A glutamine in an exposed loop is the landmark of this site on the target, a Gcp-like domain-containing protein from Bacteria candidate phyla. The binder is an antibody Fv, with residues numbered sequentially along each chain. All structures and binding effects described here come from computation, and none from laboratory measurement.

Target sequence: MIFIINTATQGATSVALIKGDSFYKKTVAGKESGKILVLLDNLLKKVKAKKEDLTGVVVVSGPGPFTSVRQGVVVANALARLLNIPIIGVRAEEFNLDKKSVADYEAKLKKVKAGKIVLPFYDREPNITKPKVSI

Starting design: VH: QVQLVQSGSEVKKPGASVKVSCKASGYTFRTHALSWVRQAPGQGLEWMGWIVPNDGDPKYGNNLQGRVTVTTDTSTATAYMEVRSLTSDDTAVYYCARFFSKGGYSGLDVWGQGTLVTVSS VL: DVVMTQSPLSLPVTLGQPASISCRSSQSLLDSDGYDLLNWFQQRPGQSPRRLIYKGPPDKSGVPDRFSGSGSGTTFTLKISRVEAEDVGIYYCMQHLEHPYTFGQGTKVEIK

That glutamine is target Q10, which heavy-chain T31, A33 and S101 hydrogen-bond through their backbones. Heavy-chain CDR-H2 lies against the target strands carrying S14, K25 and T27, and reaches the loop around F95. Each trial makes one substitution in the template, meaning the best design so far.

Heavy-chain H32, in CDR-H1, rests against target Q10. Would the H32N variant bind more weakly than the template, or more strongly?

Prediction: More weakly, most likely. Asparagine still meets Q10, but heavy-chain T31 loses target A92 and light-chain H99 loses target A29. The histidine ring may support the loop in a way a small amide cannot.

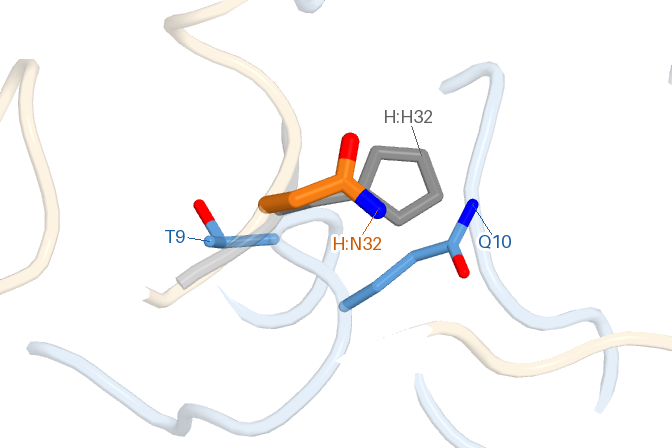
Heavy-chain H32N beside target T9 and Q10, with the old side chain gray, the new one orange and target residues blue. Throughout, dashed lines are the polar contacts of just the one model drawn; the description keeps to bonds found in a majority of the models.

Heavy-chain N54, in CDR-H2, touches target F95 and N96 and shares a backbone hydrogen bond with L97. Compared with the template, does N54S improve binding?

Prediction: No, binding is on a par. Serine keeps F95 and the backbone bond while giving up N96, so the amide seems dispensable. N54 stays.

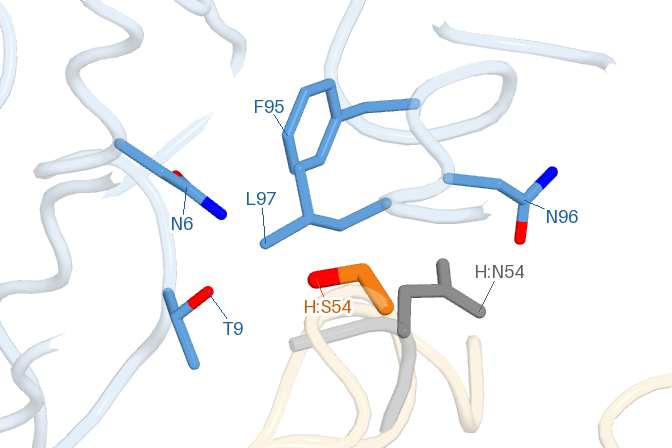
Heavy-chain N54S with target N6, T9, F95, N96 and L97.

Heavy-chain K102, in CDR-H3, has no lasting contact with the target. How would you describe the impact of K102F on binding?

Prediction: Negligible, most likely. Phenylalanine only grazes target N127, probably burying too little surface to matter.

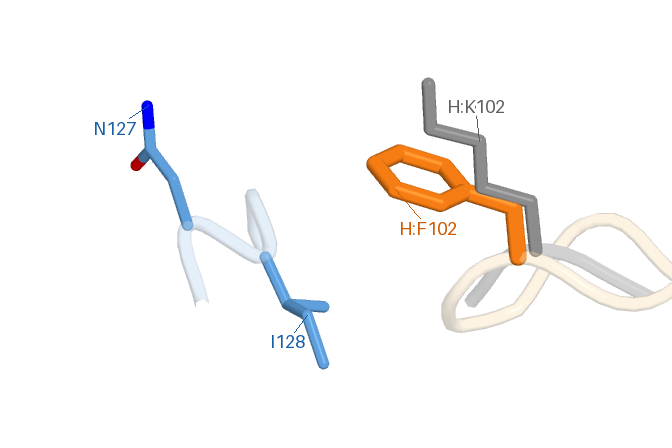
Heavy-chain K102F near target N127 and I128.

Heavy-chain R30, in CDR-H1, leans on target E93 and hydrogen-bonds the backbones of E93 and F95. Does R30Q push affinity up or down?

Prediction: Neither direction, it seems. Glutamine keeps only the bond to E93, while heavy-chain S101 gains contacts with target Q10, G11 and P65. These may offset the loss, and R30 remains.

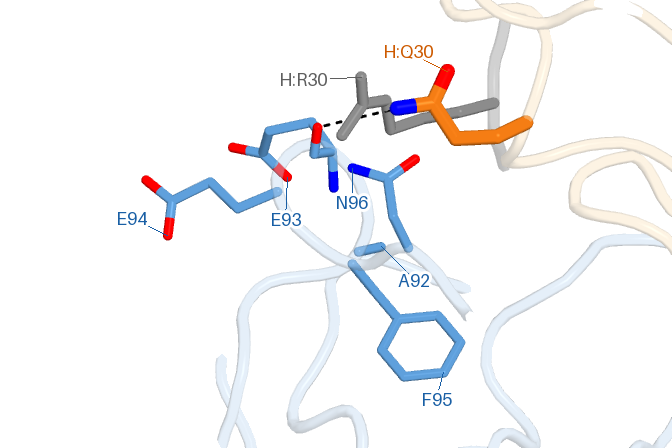
Heavy-chain R30Q beside target A92 through N96.

The template still has heavy-chain K102, with no steady partner. Does K102W weaken or strengthen binding?

Prediction: Neither; it holds steady. Tryptophan settles against target I128, but this peripheral contact apparently adds little, and the lysine is retained.

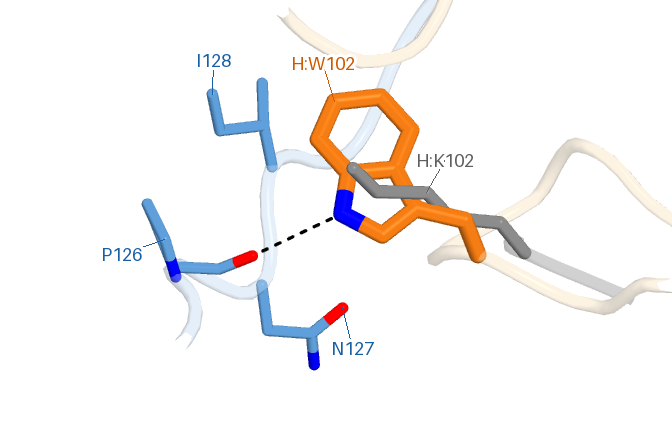
Heavy-chain K102W near target P126, N127 and I128.

Heavy-chain H32 lies against target Q10. Would the H32S variant bind more weakly or more strongly?

Prediction: More weakly, most likely. Serine still touches Q10, but nearby heavy-chain R30 no longer rests on target E93. As with asparagine, removing the ring may unsettle CDR-H1.

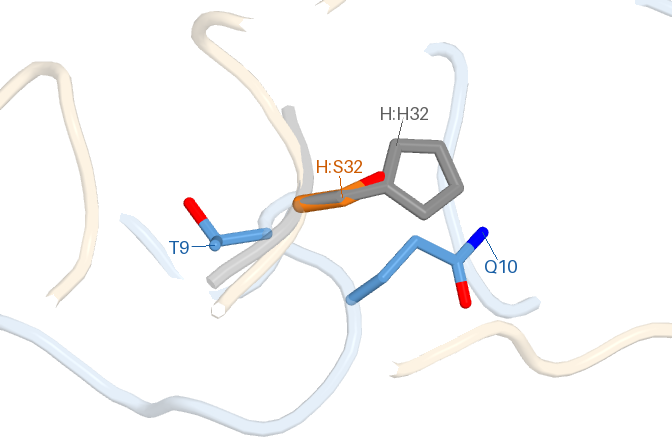
Heavy-chain H32S with target T9 and Q10.

Light-chain H99, in CDR-L3, sits against target A29. Does the H99K version bind better than the template?

Prediction: No, binding declines sharply. The complex cannot be modelled with confidence, so its contacts are unknown. A positive charge plausibly suits neither the nonpolar A29 nor a region that already holds target K31.

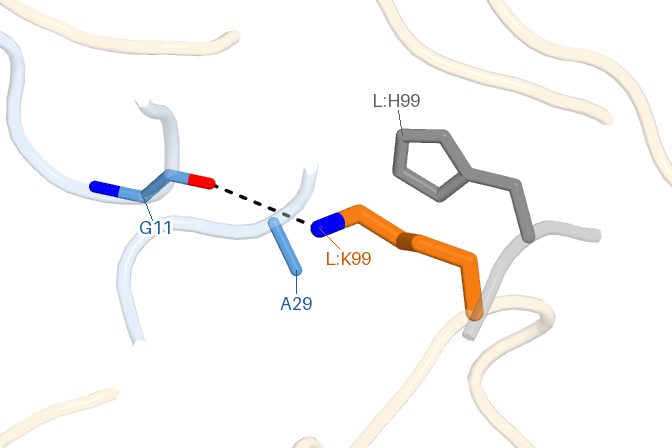
Light-chain H99K near target G11 and A29.

Heavy-chain N54 still touches target F95 and N96 and bonds to the L97 backbone. What is the impact of N54V on binding?

Prediction: Positive, most likely, and N54V enters the template. The binder shifts, and valine retains only the F95 contact. Heavy-chain R30 leaves target E93 and bonds to the A92 backbone. Heavy-chain K59 reaches target T27 and light-chain Y54 reaches V133, but both also do so with serine, to no benefit. The likelier explanation is that a branched, nonpolar side chain suits the phenylalanine ring better than a polar one.

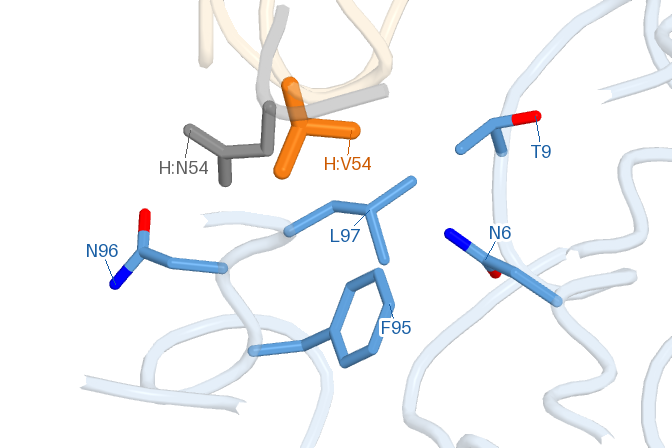
Heavy-chain N54V with target N6, T9, F95, N96 and L97.

Light-chain H99 remains in contact with target A29. Does H99L push affinity up or down?

Prediction: Up, so H99L joins heavy-chain N54V in the template. Leucine keeps the A29 contact, and heavy-chain W50 now touches A29 too, although heavy-chain D57 slips off target K25. Enclosing the alanine's methyl group with nonpolar neighbors seems favorable, which also fits the poor result for lysine.

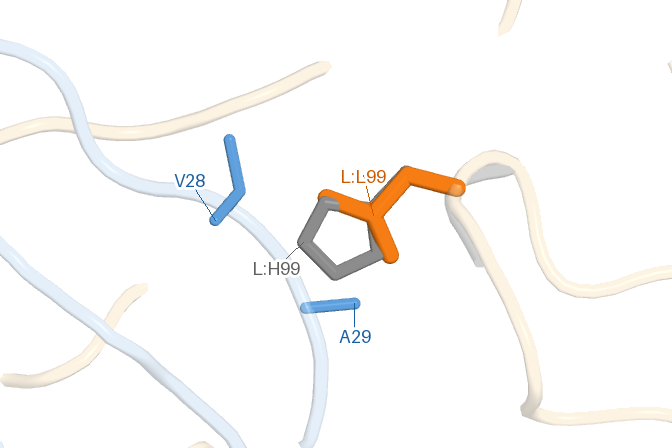
Light-chain H99L beside target V28 and A29.

Heavy-chain T31, in CDR-H1, forms a backbone-to-backbone hydrogen bond with target Q10. Does T31Q weaken or strengthen binding?

Prediction: Neither; it is steady, and T31 stays. The binder moves but the bond survives, presumably because it needs no side-chain atoms.

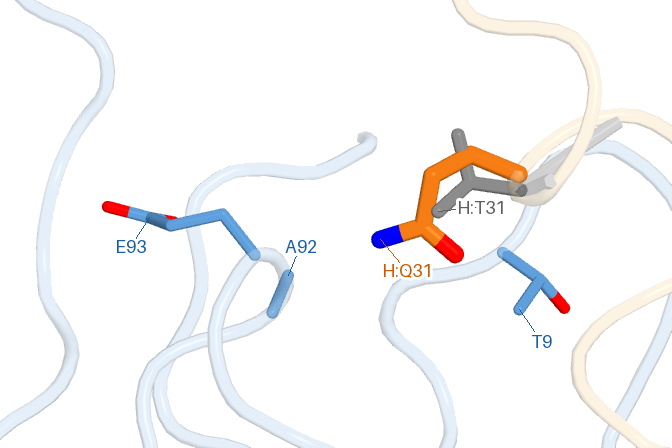
Heavy-chain T31Q near target T9, A92 and E93.

Light-chain L37, in CDR-L1, makes no consistent contact with the target. Would the L37F variant bind more weakly or more strongly?

Prediction: Probably neither; the two are roughly equal. Phenylalanine meets target G30 and the binder repositions. Target K31 loses its salt bridges to light-chain D31 and D33, gaining instead a salt bridge to light-chain E98 and a backbone bond to light-chain L97. This looks like an even exchange, and L37 is kept.

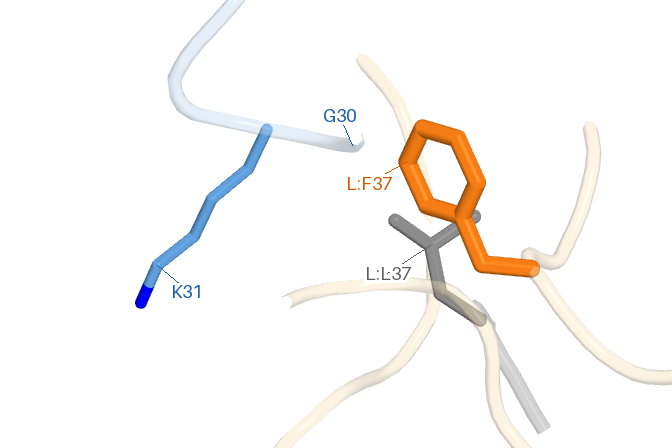
Light-chain L37F with target G30 and K31.

Heavy-chain D57, in CDR-H2, lies on target T27 and hydrogen-bonds both its side chain and its backbone. Does D57Y improve binding over the template?

Prediction: No, binding declines. Tyrosine spreads across target K25, K26 and T27, but the hydrogen bonds to T27 vanish, and heavy-chain K59 loses that residue as the binder shifts. Broader contact apparently cannot replace a well-placed carboxylate.

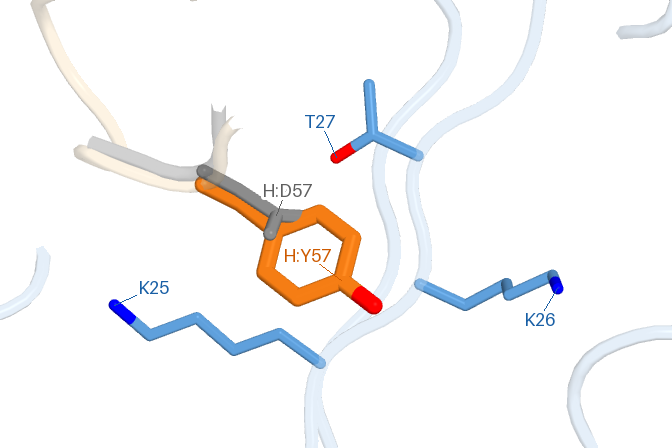
Heavy-chain D57Y against target K25, K26 and T27.

Heavy-chain H32 continues to rest on target Q10. How would you describe the impact of H32Q?

Prediction: Strongly negative, most likely. Glutamine also touches Q10, but the binder shifts and heavy-chain K59 leaves target T27. The contacts do not explain so large a drop. Since asparagine, serine and glutamine all fall short, the ring's shape probably matters more than polarity alone.

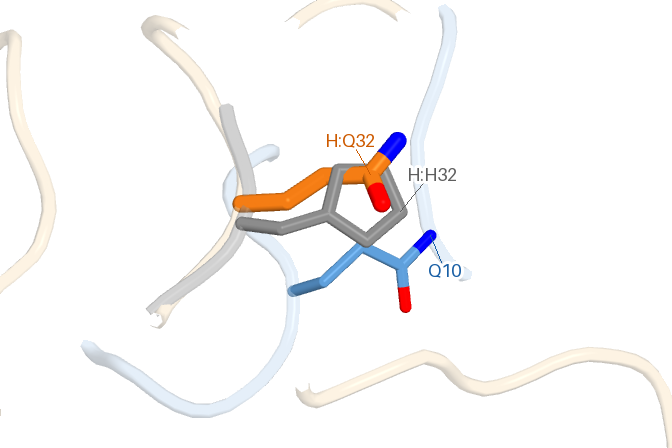
Heavy-chain H32Q beside target Q10.

Light-chain Y101, in CDR-L3, only brushes target G11. Does Y101V move affinity up or down?

Prediction: Down. Valine has no stable target contact, and the binder changes position. So faint a contact hardly accounts for the decline, and the tyrosine may instead brace the neighboring binding loops.

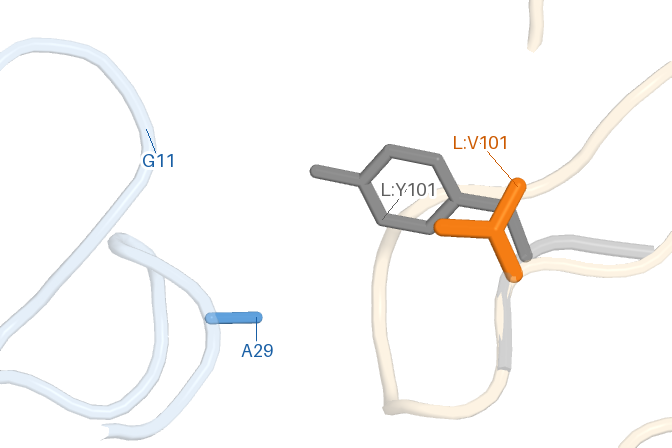
Light-chain Y101V near target G11 and A29.

Heavy-chain D55, in CDR-H2, hydrogen-bonds target S14 and uses its backbone to bond with K25. Does D55I weaken or strengthen binding?

Prediction: It strengthens binding, and D55I is carried into the template. Isoleucine gives up the S14 hydrogen bond but nestles against target N6 and S14, keeping the backbone bond to K25. Heavy-chain D57 regains its contact with K25. Partly burying a carboxylate costs hydration energy, so a nonpolar side chain may fill this spot more cheaply despite the polar neighbors.

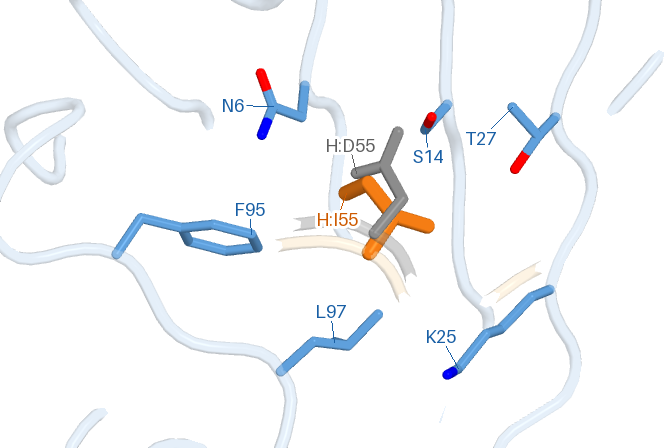
Heavy-chain D55I with target N6, S14, K25, T27, F95 and L97.

Light-chain L97, in CDR-L3, just skims target A29. Would the L97F variant bind more weakly or more strongly?

Prediction: Probably neither. Phenylalanine makes only glancing contact with target A29 and E32. New contacts elsewhere, including light-chain Y35 with target P131, bring no clear gain, and L97 stays.

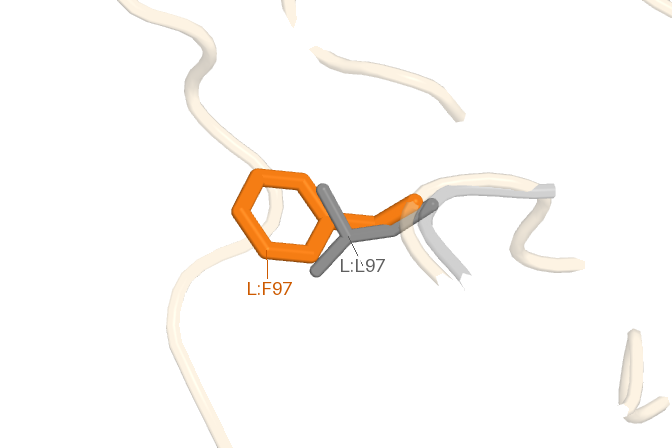
Light-chain L97F, with no target residue near enough to be drawn.

The best design overall combines heavy-chain N54V and D55I with light-chain H99L. It is predicted to bind far better than the starting design, with a confidently modelled interface.

Final design: VH: QVQLVQSGSEVKKPGASVKVSCKASGYTFRTHALSWVRQAPGQGLEWMGWIVPVIGDPKYGNNLQGRVTVTTDTSTATAYMEVRSLTSDDTAVYYCARFFSKGGYSGLDVWGQGTLVTVSS VL: DVVMTQSPLSLPVTLGQPASISCRSSQSLLDSDGYDLLNWFQQRPGQSPRRLIYKGPPDKSGVPDRFSGSGSGTTFTLKISRVEAEDVGIYYCMQHLELPYTFGQGTKVEIK

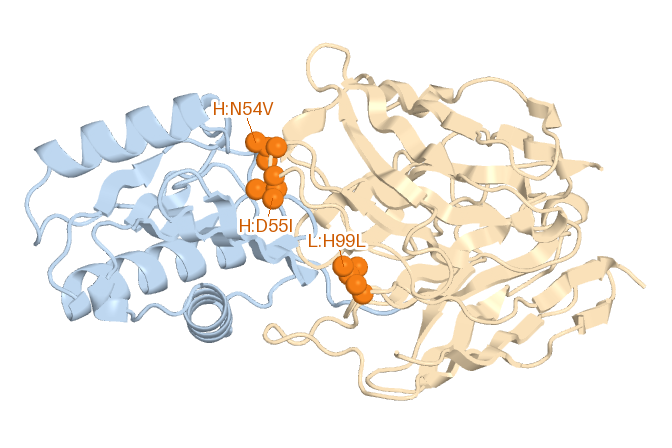
The whole final complex, with the target pale blue, the binder pale orange and side chains that differ from the start as orange spheres.

The predictions favor a polar anchor flanked by nonpolar contacts. Target Q10 is held by the backbones of heavy-chain T31, A33 and S101, with heavy-chain H32 and F99 alongside, and histidine is preferred at position 32. Target T27 favors the hydrogen bonds of heavy-chain D57, while target K31 pairs with light-chain D31 and D33. The predicted gains come from aliphatic side chains: heavy-chain V54 on target F95, heavy-chain I55 on target N6 and S14, and light-chain L99, beside heavy-chain W50, on target A29.

The same predictions argue against lysine at light-chain 99, tyrosine at heavy-chain 57, valine in place of light-chain Y101, and swapping heavy-chain H32 for an amide or serine. Glutamine is tolerated at heavy-chain 30 and 31, and aromatic rings at heavy-chain 102 or light-chain 37 and 97 offer no expected advantage.